The target is a protein from Synechococcales cyanobacteria that contains a calcium/calmodulin-dependent protein kinase II association domain. The site addressed by the binder, an antibody Fv, spans helices, strands and neighboring loops. All structures and binding effects described here are computed, and none has been tested experimentally.

Target sequence: MAHSERDREILHLNQTLLDSVVRGDWSTYADLCSDDLTCFEAETNGLLVEGLPFHRYYFELPGGDGSPSPVTVTMARPHLRWIGDDGVVLSYTRLSQRLHNGDPITASCCETRIWHRQNGRWQQVHVHRS

Starting design: VH: QVQLVQSGAEVKKPGASVKVSCKAFGYTLTKYYIHWVRQAPGQGLEWVGWIFPYFGITKYAQKFQGRVTMTRDTSISTAYMELSRLRSDDTAVYYCARLYRDPFEARLDVWGQGTMVTVSS VL: DIQMTQSPSSVSASVGDRVTIACRASQDIGNNFNWYQQRPGKAPQLLIYAIDDLASGVPSRFSGSGSGTDFTLTINSLQPEDFATYYCQQSYNLVLTFGGGTKLEIK

The two are predicted to dock like this:
């Protein structure tokens, strides 16, 4: 199904957010998030976490040894559920891909992110990763 | 220079509790999970659980639910494991280990030296 | 929980031999598979991670292979310092499980 222009805007913002994670660009990520965003992750073990500081954890993760291939992140079959003009629930399978000894490897997870527009500005207000 | 240093050996009676410490050097404790793994004499490795020191969130192996508590004090870069209602079959070396994790893999890349806990009547 | 079945439980070999240790996961675990070496009286140490990547300082006579559910540790040209117990381990999720161990005895 083709995406509408407003769908494409959200998909672009979300792709920018995902790319910021894989390249370690905290300032871009933080600018796209509300300060009080909520989150479920494996690290939260079923507890809802509030606030942006937890998300810095992913940007401060130590790297592995060596210099691994660049990671490419893709949203597989993204679905947008609009709630009025200023809210959207975005759901997709996240695919992270890199080369390992010359061969492609893929990691996947499910993500739901909620984007909210306030004062003309879109921000992520919730993420659930599983 | 990254290392985990554990508290010394303990001898306990059945029914008592033991608290083992694990102090981190050369890295920031809150950036990694600490896993606890035990090894009874002559036996293999058995996972006990983990703590995520940033928030103090834990997960325990089902076998230890209700008897184990994992905590941390980030001001002294130290994680703890407390095991209560000790039995003789809790006699083991208890290891703490740091988990490296990214989207593709995870591994226990730094281990403490181990703490022998002996439970005897 | 993901079960890790390791074989053999022990092996005797001579210096210079090639030794192979097998490990099977109860489900596909992707690259979330590691080997640890434990010398007598010492803590375990990471040996191989992500199936086939050598940890820092590990000699090239060690190698890992496999995919899906079946994995192998190989030691080429066995040395006296390789006397140890070897454990496989899955890290697919935050509930870690280990194989039962393989004790390598040098003849």

Binder residues are marked HC (heavy chain) or LC (light chain), and unmarked residues belong to the target. Numbering is sequential along each chain.

In the starting model, HC Phe104 of CDR-H3 rests against Val71 and the strand segments Ser96 to Arg98 and Ile105 to Ala107. HC Tyr100 hydrogen-bonds to the Gly64 backbone, CDR-H2 covers a patch including Asn45, Phe54 and Tyr57, and LC Asp52 hydrogen-bonds to His100 and Asn101. Each trial modifies the best design so far and is judged against it.

In the first trial, HC F55H + HC E105L is predicted to leave affinity about unchanged. HC His55 keeps the phenylalanine's contact with Phe54 but loses Val49, while HC Leu105 packs against Ile105 where the glutamate only grazed Arg98. Elsewhere, HC Lys59 gains a hydrogen bond to Asn45 and LC Asp52 loses its bond to His100. Gains and losses may cancel, and the starting design is retained.

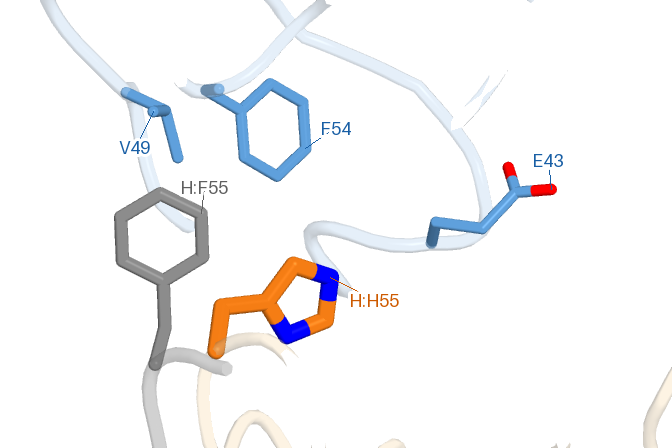
HC F55H is shown with target Glu43, Val49 and Phe54, with the old side chain in gray, the new one in orange and target residues in blue. Here and below, any dashes link polar atoms that lie close in one sampled model; the discussion ignores those that don't recur across predictions.

For HC Y54I + HC R101Q, the predicted direction of binding is downward. Originally, HC Tyr54 lightly touches Pro53 and Phe54, and HC Arg101 lightly touches Ala42 and Glu43. The variant cannot be placed reliably on the target, so its contacts are unknown. Removing a positive charge near Glu43 is one possible cause.

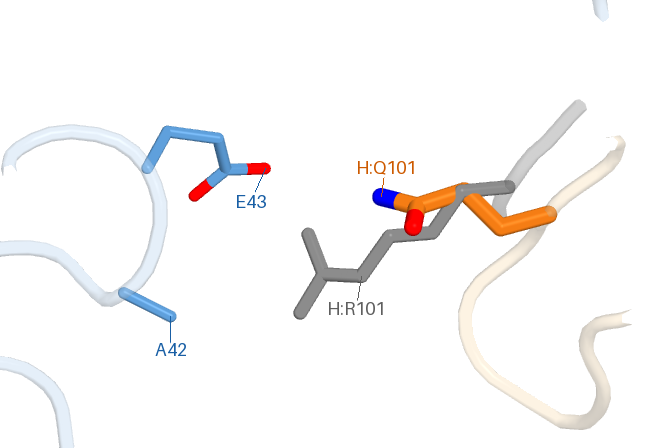
HC R101Q is shown with target Ala42 and Glu43.

Following HC D102K + LC D52N, the target is expected to be bound far more weakly than by the starting design. The first replacement puts a positive charge near Arg98, and the second neutralizes the hydrogen-bond partner of His100 and Asn101. Repulsion and weaker hydrogen bonding are both plausible, but no dependable bound structure emerges to distinguish them.

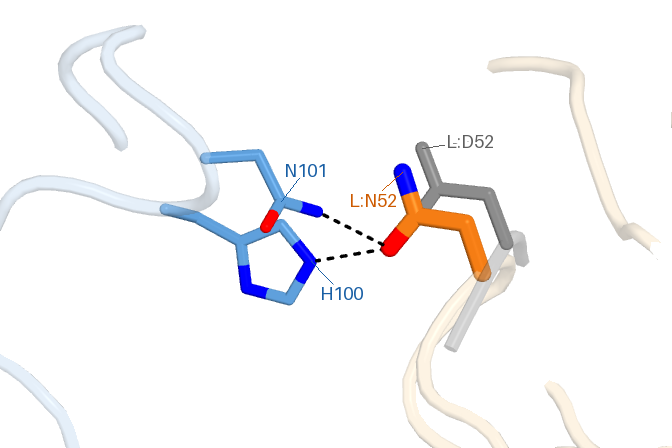
LC D52N is shown with target His100 and Asn101.

The HC K31N + HC Y32W pair severely compromises predicted affinity. In the starting CDR-H1, HC Lys31 lies against Glu60 and HC Tyr32 against Pro62. Asparagine gives up a charge complementary to the glutamate, and tryptophan may be too bulky beside the proline. Both explanations are tentative because the variant's binding geometry is uncertain.

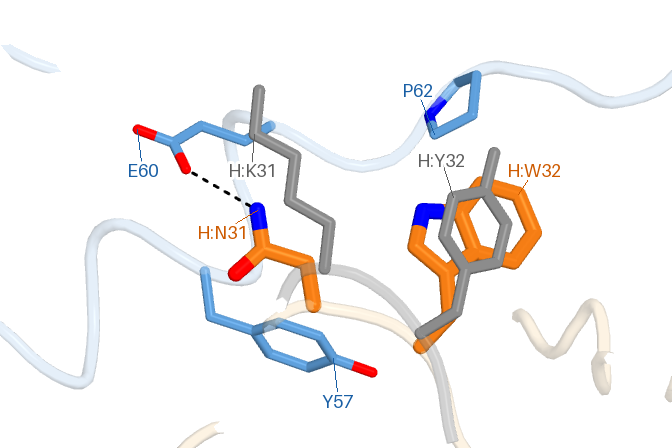
HC K31N + HC Y32W is shown with target Tyr57, Glu60 and Pro62.

For HC Y54T + LC Y49F, computed binding shows no clear shift. HC Thr54 packs against Tyr57, whereas the tyrosine only skimmed Pro53 and Phe54, and framework position LC 49 loses a marginal contact with Asp65. A salt bridge forms between HC Asp102 and Arg98, but HC Phe55 leaves Val49 and LC Asp52 loses its bond to Asn101. Neither replaced tyrosine appears essential, and the starting design stays.

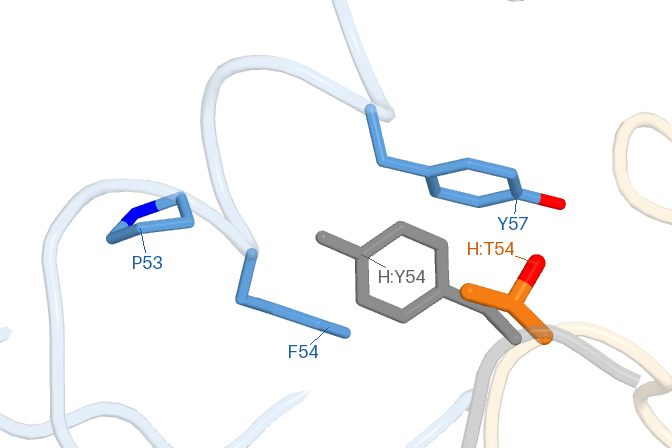
HC Y54T is shown with target Pro53, Phe54 and Tyr57.

After HC F104I + LC Y49P, the target is predicted to be bound much less well. HC Phe104 has the broadest footprint in the starting interface, and a smaller, branched isoleucine probably cannot cover the strands as the flat ring does. Proline at LC 49 removes little direct contact but could distort the framework. The variant yields no reliable complex, and either replacement could be responsible.

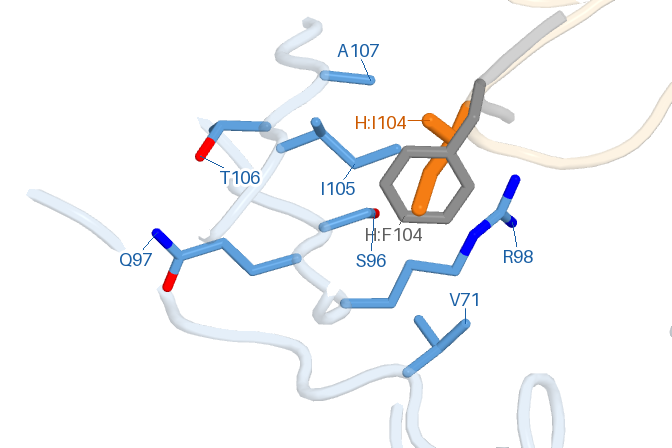
HC F104I is shown with target Val71, Ser96 to Arg98 and Ile105 to Ala107.

The HC F52L + LC N31V pair boosts predicted affinity. HC Leu52 keeps the phenylalanine's packing against Tyr57 but no longer meets Glu43. LC Val31 contacts Ile105 as the asparagine did, now with a nonpolar side chain. HC Phe55 shifts from Val49 to Tyr57, HC Lys59 replaces HC Trp50 against Asn45, and HC Glu105 forms a salt bridge with Arg98. The smaller leucine may let CDR-H2 settle differently, although its contribution is not isolated. Both replacements are carried forward.

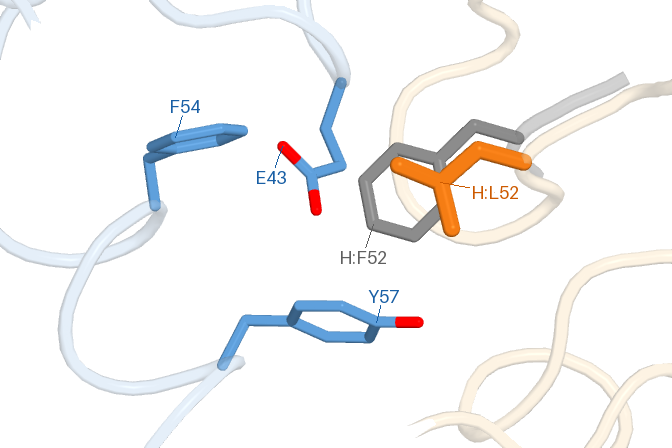
HC F52L is shown with target Glu43, Phe54 and Tyr57.

For LC Y49F + LC D53L, predicted binding stays about level with the best design so far. Neither residue at LC 49 holds a stable contact. LC Leu53 trades the aspartate's hydrogen bond to Asn101 for packing against His100, and the salt bridge from HC Glu105 to Arg98 disappears. The exchange seems roughly even and is not adopted.

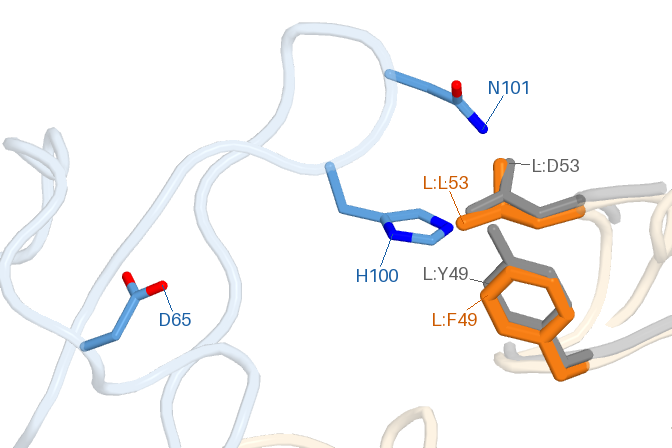
LC Y49F + LC D53L is shown with target Asp65, His100 and Asn101.

Following HC P103Y + LC Y49N, the target is expected to be bound about as well as before. HC Pro103 only brushes Ala107, whereas the tyrosine packs against Val21 and Arg94 and hydrogen-bonds to the Val21 backbone. LC 49 remains out of steady contact. The contacts do not explain why a larger footprint brings no gain, and the pair is set aside.

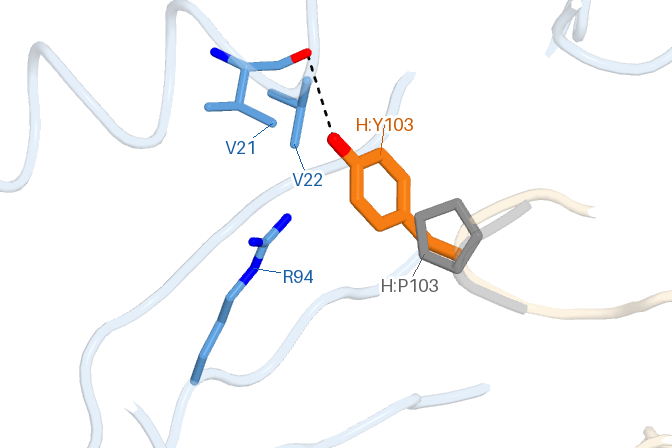
HC P103Y is shown with target Val21, Val22 and Arg94.

The LC V31H + LC D53T pair raises modeled affinity. LC His31 preserves packing against Ile105, so that contact does not require an aliphatic residue. LC Thr53 gives up the hydrogen bond to Asn101 and only grazes His100, which loses its bond to the LC Ala50 backbone. Arg98 switches its salt bridge from HC Glu105 to HC Asp102. These contacts offer no clear reason for the improvement. Both replacements join HC Leu52 in the best design so far.

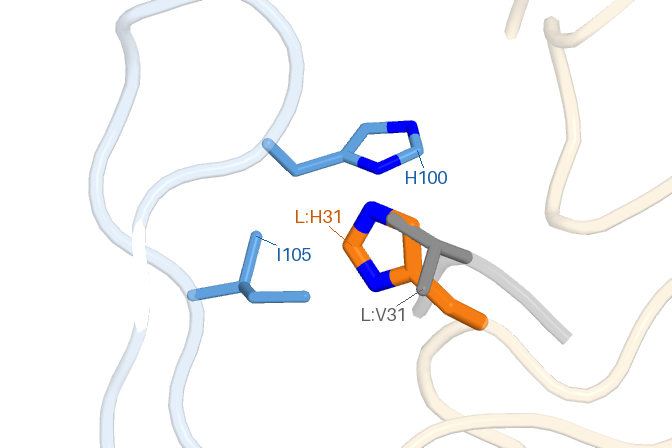
LC V31H is shown with target His100 and Ile105.

For HC K59H + HC R101F, computed binding moves downward. HC His59 reproduces the lysine's hydrogen bond and packing with Asn45. HC Arg101 by now forms a salt bridge with Glu43, which phenylalanine replaces with packing alone. Leaving that carboxylate unpaired is the likelier cost, consistent with the earlier decline involving HC R101Q, although neither trial changes the arginine alone. A regained bridge from HC Glu105 to Arg98 does not compensate.

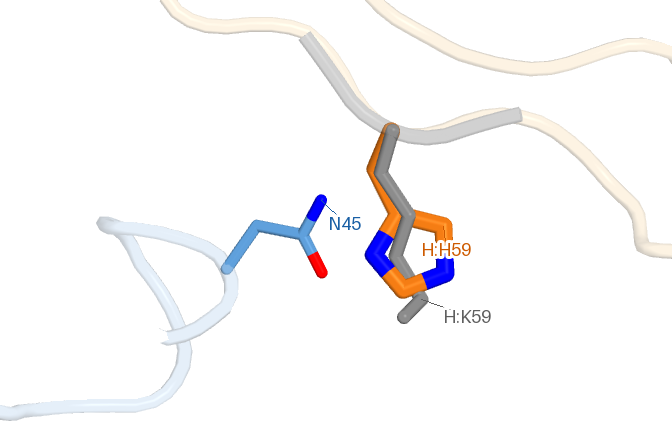
HC K59H is shown with target Asn45.

The HC Y33N + HC F55W pair has little effect on predicted affinity. HC 33 touches Glu43 only marginally with either side chain. HC Trp55 keeps Phe54 and Tyr57 and extends to Pro53, while HC Lys31 gains a hydrogen bond to the Glu60 backbone. This aromatic patch appears to accept a larger ring without evident benefit, and neither replacement is kept.

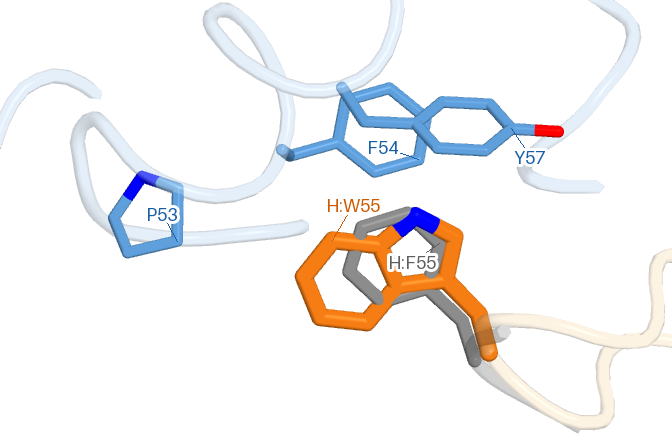
HC F55W is shown with target Pro53, Phe54 and Tyr57.

After HC F55A + HC Y100V, the target is expected to be bound more weakly than by the best design so far. HC Ala55 still meets Phe54 but loses Tyr57. HC Val100 only brushes Pro62, forfeiting the tyrosine's packing against Gly63 and Gly64 and its bond to the Gly64 backbone. The HC Thr30 backbone also loses a hydrogen bond to Tyr57. Despite new packing by HC Lys31, HC Tyr33 and HC Leu52, one or both shortened side chains probably lack the necessary reach.

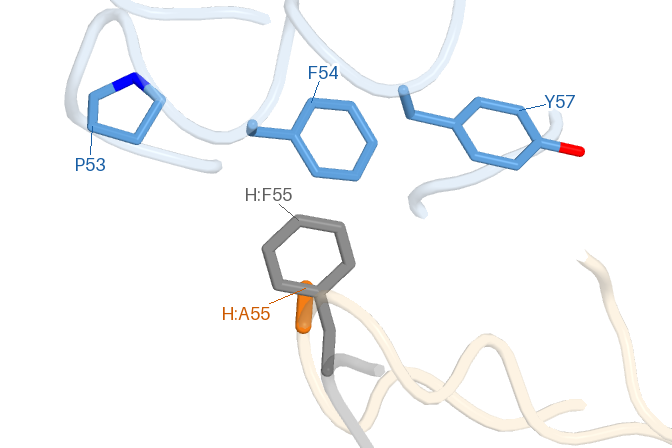
HC F55A is shown with target Pro53, Phe54 and Tyr57.

The HC Y33M + HC R107Y pair increases computed affinity. HC Met33, like the tyrosine, scarcely reaches Glu43. HC Tyr107 makes glancing contact with Gly64 and Asp65, where the arginine had no stable partner, and the Arg98 salt bridge passes from HC Asp102 back to HC Glu105. Such small changes do not account for the gain, which may involve loop support. Both replacements are carried forward.

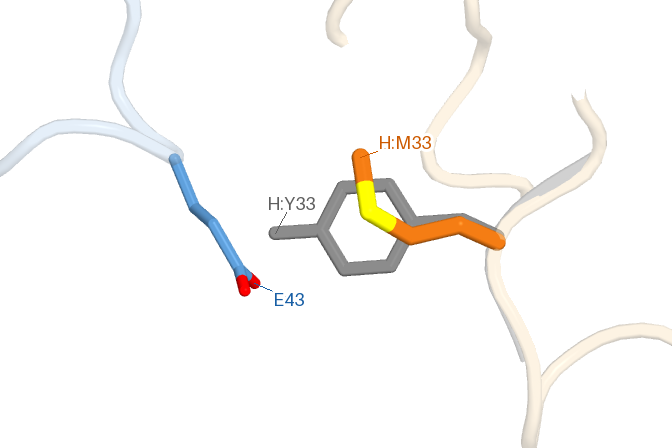
HC Y33M is shown with target Glu43.

For HC L52I + LC D52Y, the predicted change in binding is downward. HC Ile52 retains Tyr57 and adds packing against Glu43, and HC Asp102 regains its bridge to Arg98. LC Tyr52, however, loses both of the aspartate's hydrogen bonds, to His100 and Asn101, and finds no lasting contact. That loss is the more plausible cause and agrees with the trial containing LC D52N, although the isoleucine may contribute. The pair is not kept.

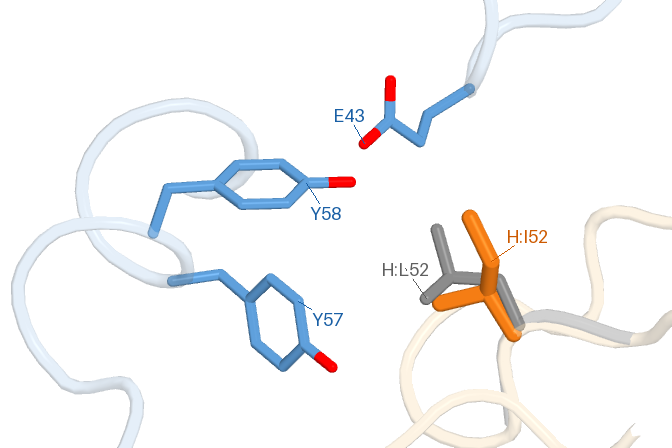
HC L52I is shown with target Glu43, Tyr57 and Tyr58.

The best design overall carries HC Y33M + HC F52L + HC R107Y + LC N31H + LC D53T. It is predicted to bind far better than the starting design, and its interface is modeled with confidence.

Final design: VH: QVQLVQSGAEVKKPGASVKVSCKAFGYTLTKYMIHWVRQAPGQGLEWVGWILPYFGITKYAQKFQGRVTMTRDTSISTAYMELSRLRSDDTAVYYCARLYRDPFEAYLDVWGQGTMVTVSS VL: DIQMTQSPSSVSASVGDRVTIACRASQDIGHNFNWYQQRPGKAPQLLIYAIDTLASGVPSRFSGSGSGTDFTLTINSLQPEDFATYYCQQSYNLVLTFGGGTKLEIK

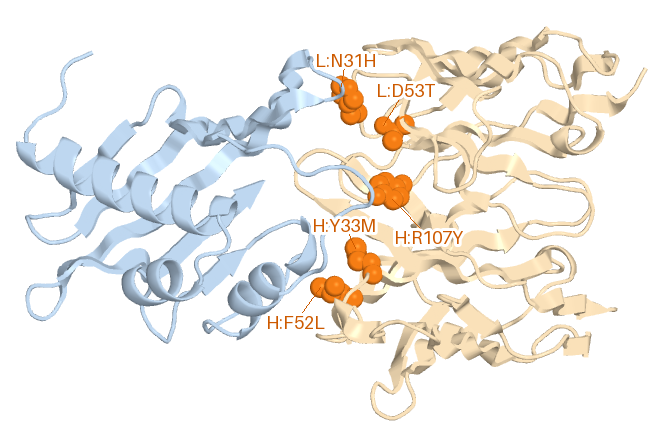
The final complex is shown with the target in pale blue, the binder in pale orange and side chains that differ from the start as orange spheres.

Because every replacement is tested in a pair, preferences at single positions remain inferences. The predictions favor a broad aromatic face at HC 104 against the strands, a tyrosine at HC 100 reaching the Gly64 backbone, and a ring at HC 55 beside leucine at HC 52 on the Phe54 and Tyr57 patch. Around these, they favor complementary polar groups: HC Lys31 at Glu60, HC Arg101 at Glu43, LC Asp52 at His100 and Asn101, and an acidic CDR-H3 residue near Arg98. HC Tyr32 against Pro62 and hydrogen bonds from CDR-H2 to Asn45 round out the interface.

Predicted gains accompany histidine at LC 31 against Ile105 and the peripheral residues HC Met33, HC Tyr107 and LC Thr53, while extra contacts alone do not ensure improvement. The predictions disfavor replacing the rings at HC 55, HC 100 and HC 104 with smaller aliphatic groups or removing the charges at HC 31, HC 101 and LC 52. They also caution against lysine at HC 102, added bulk at HC 32 and proline at LC 49.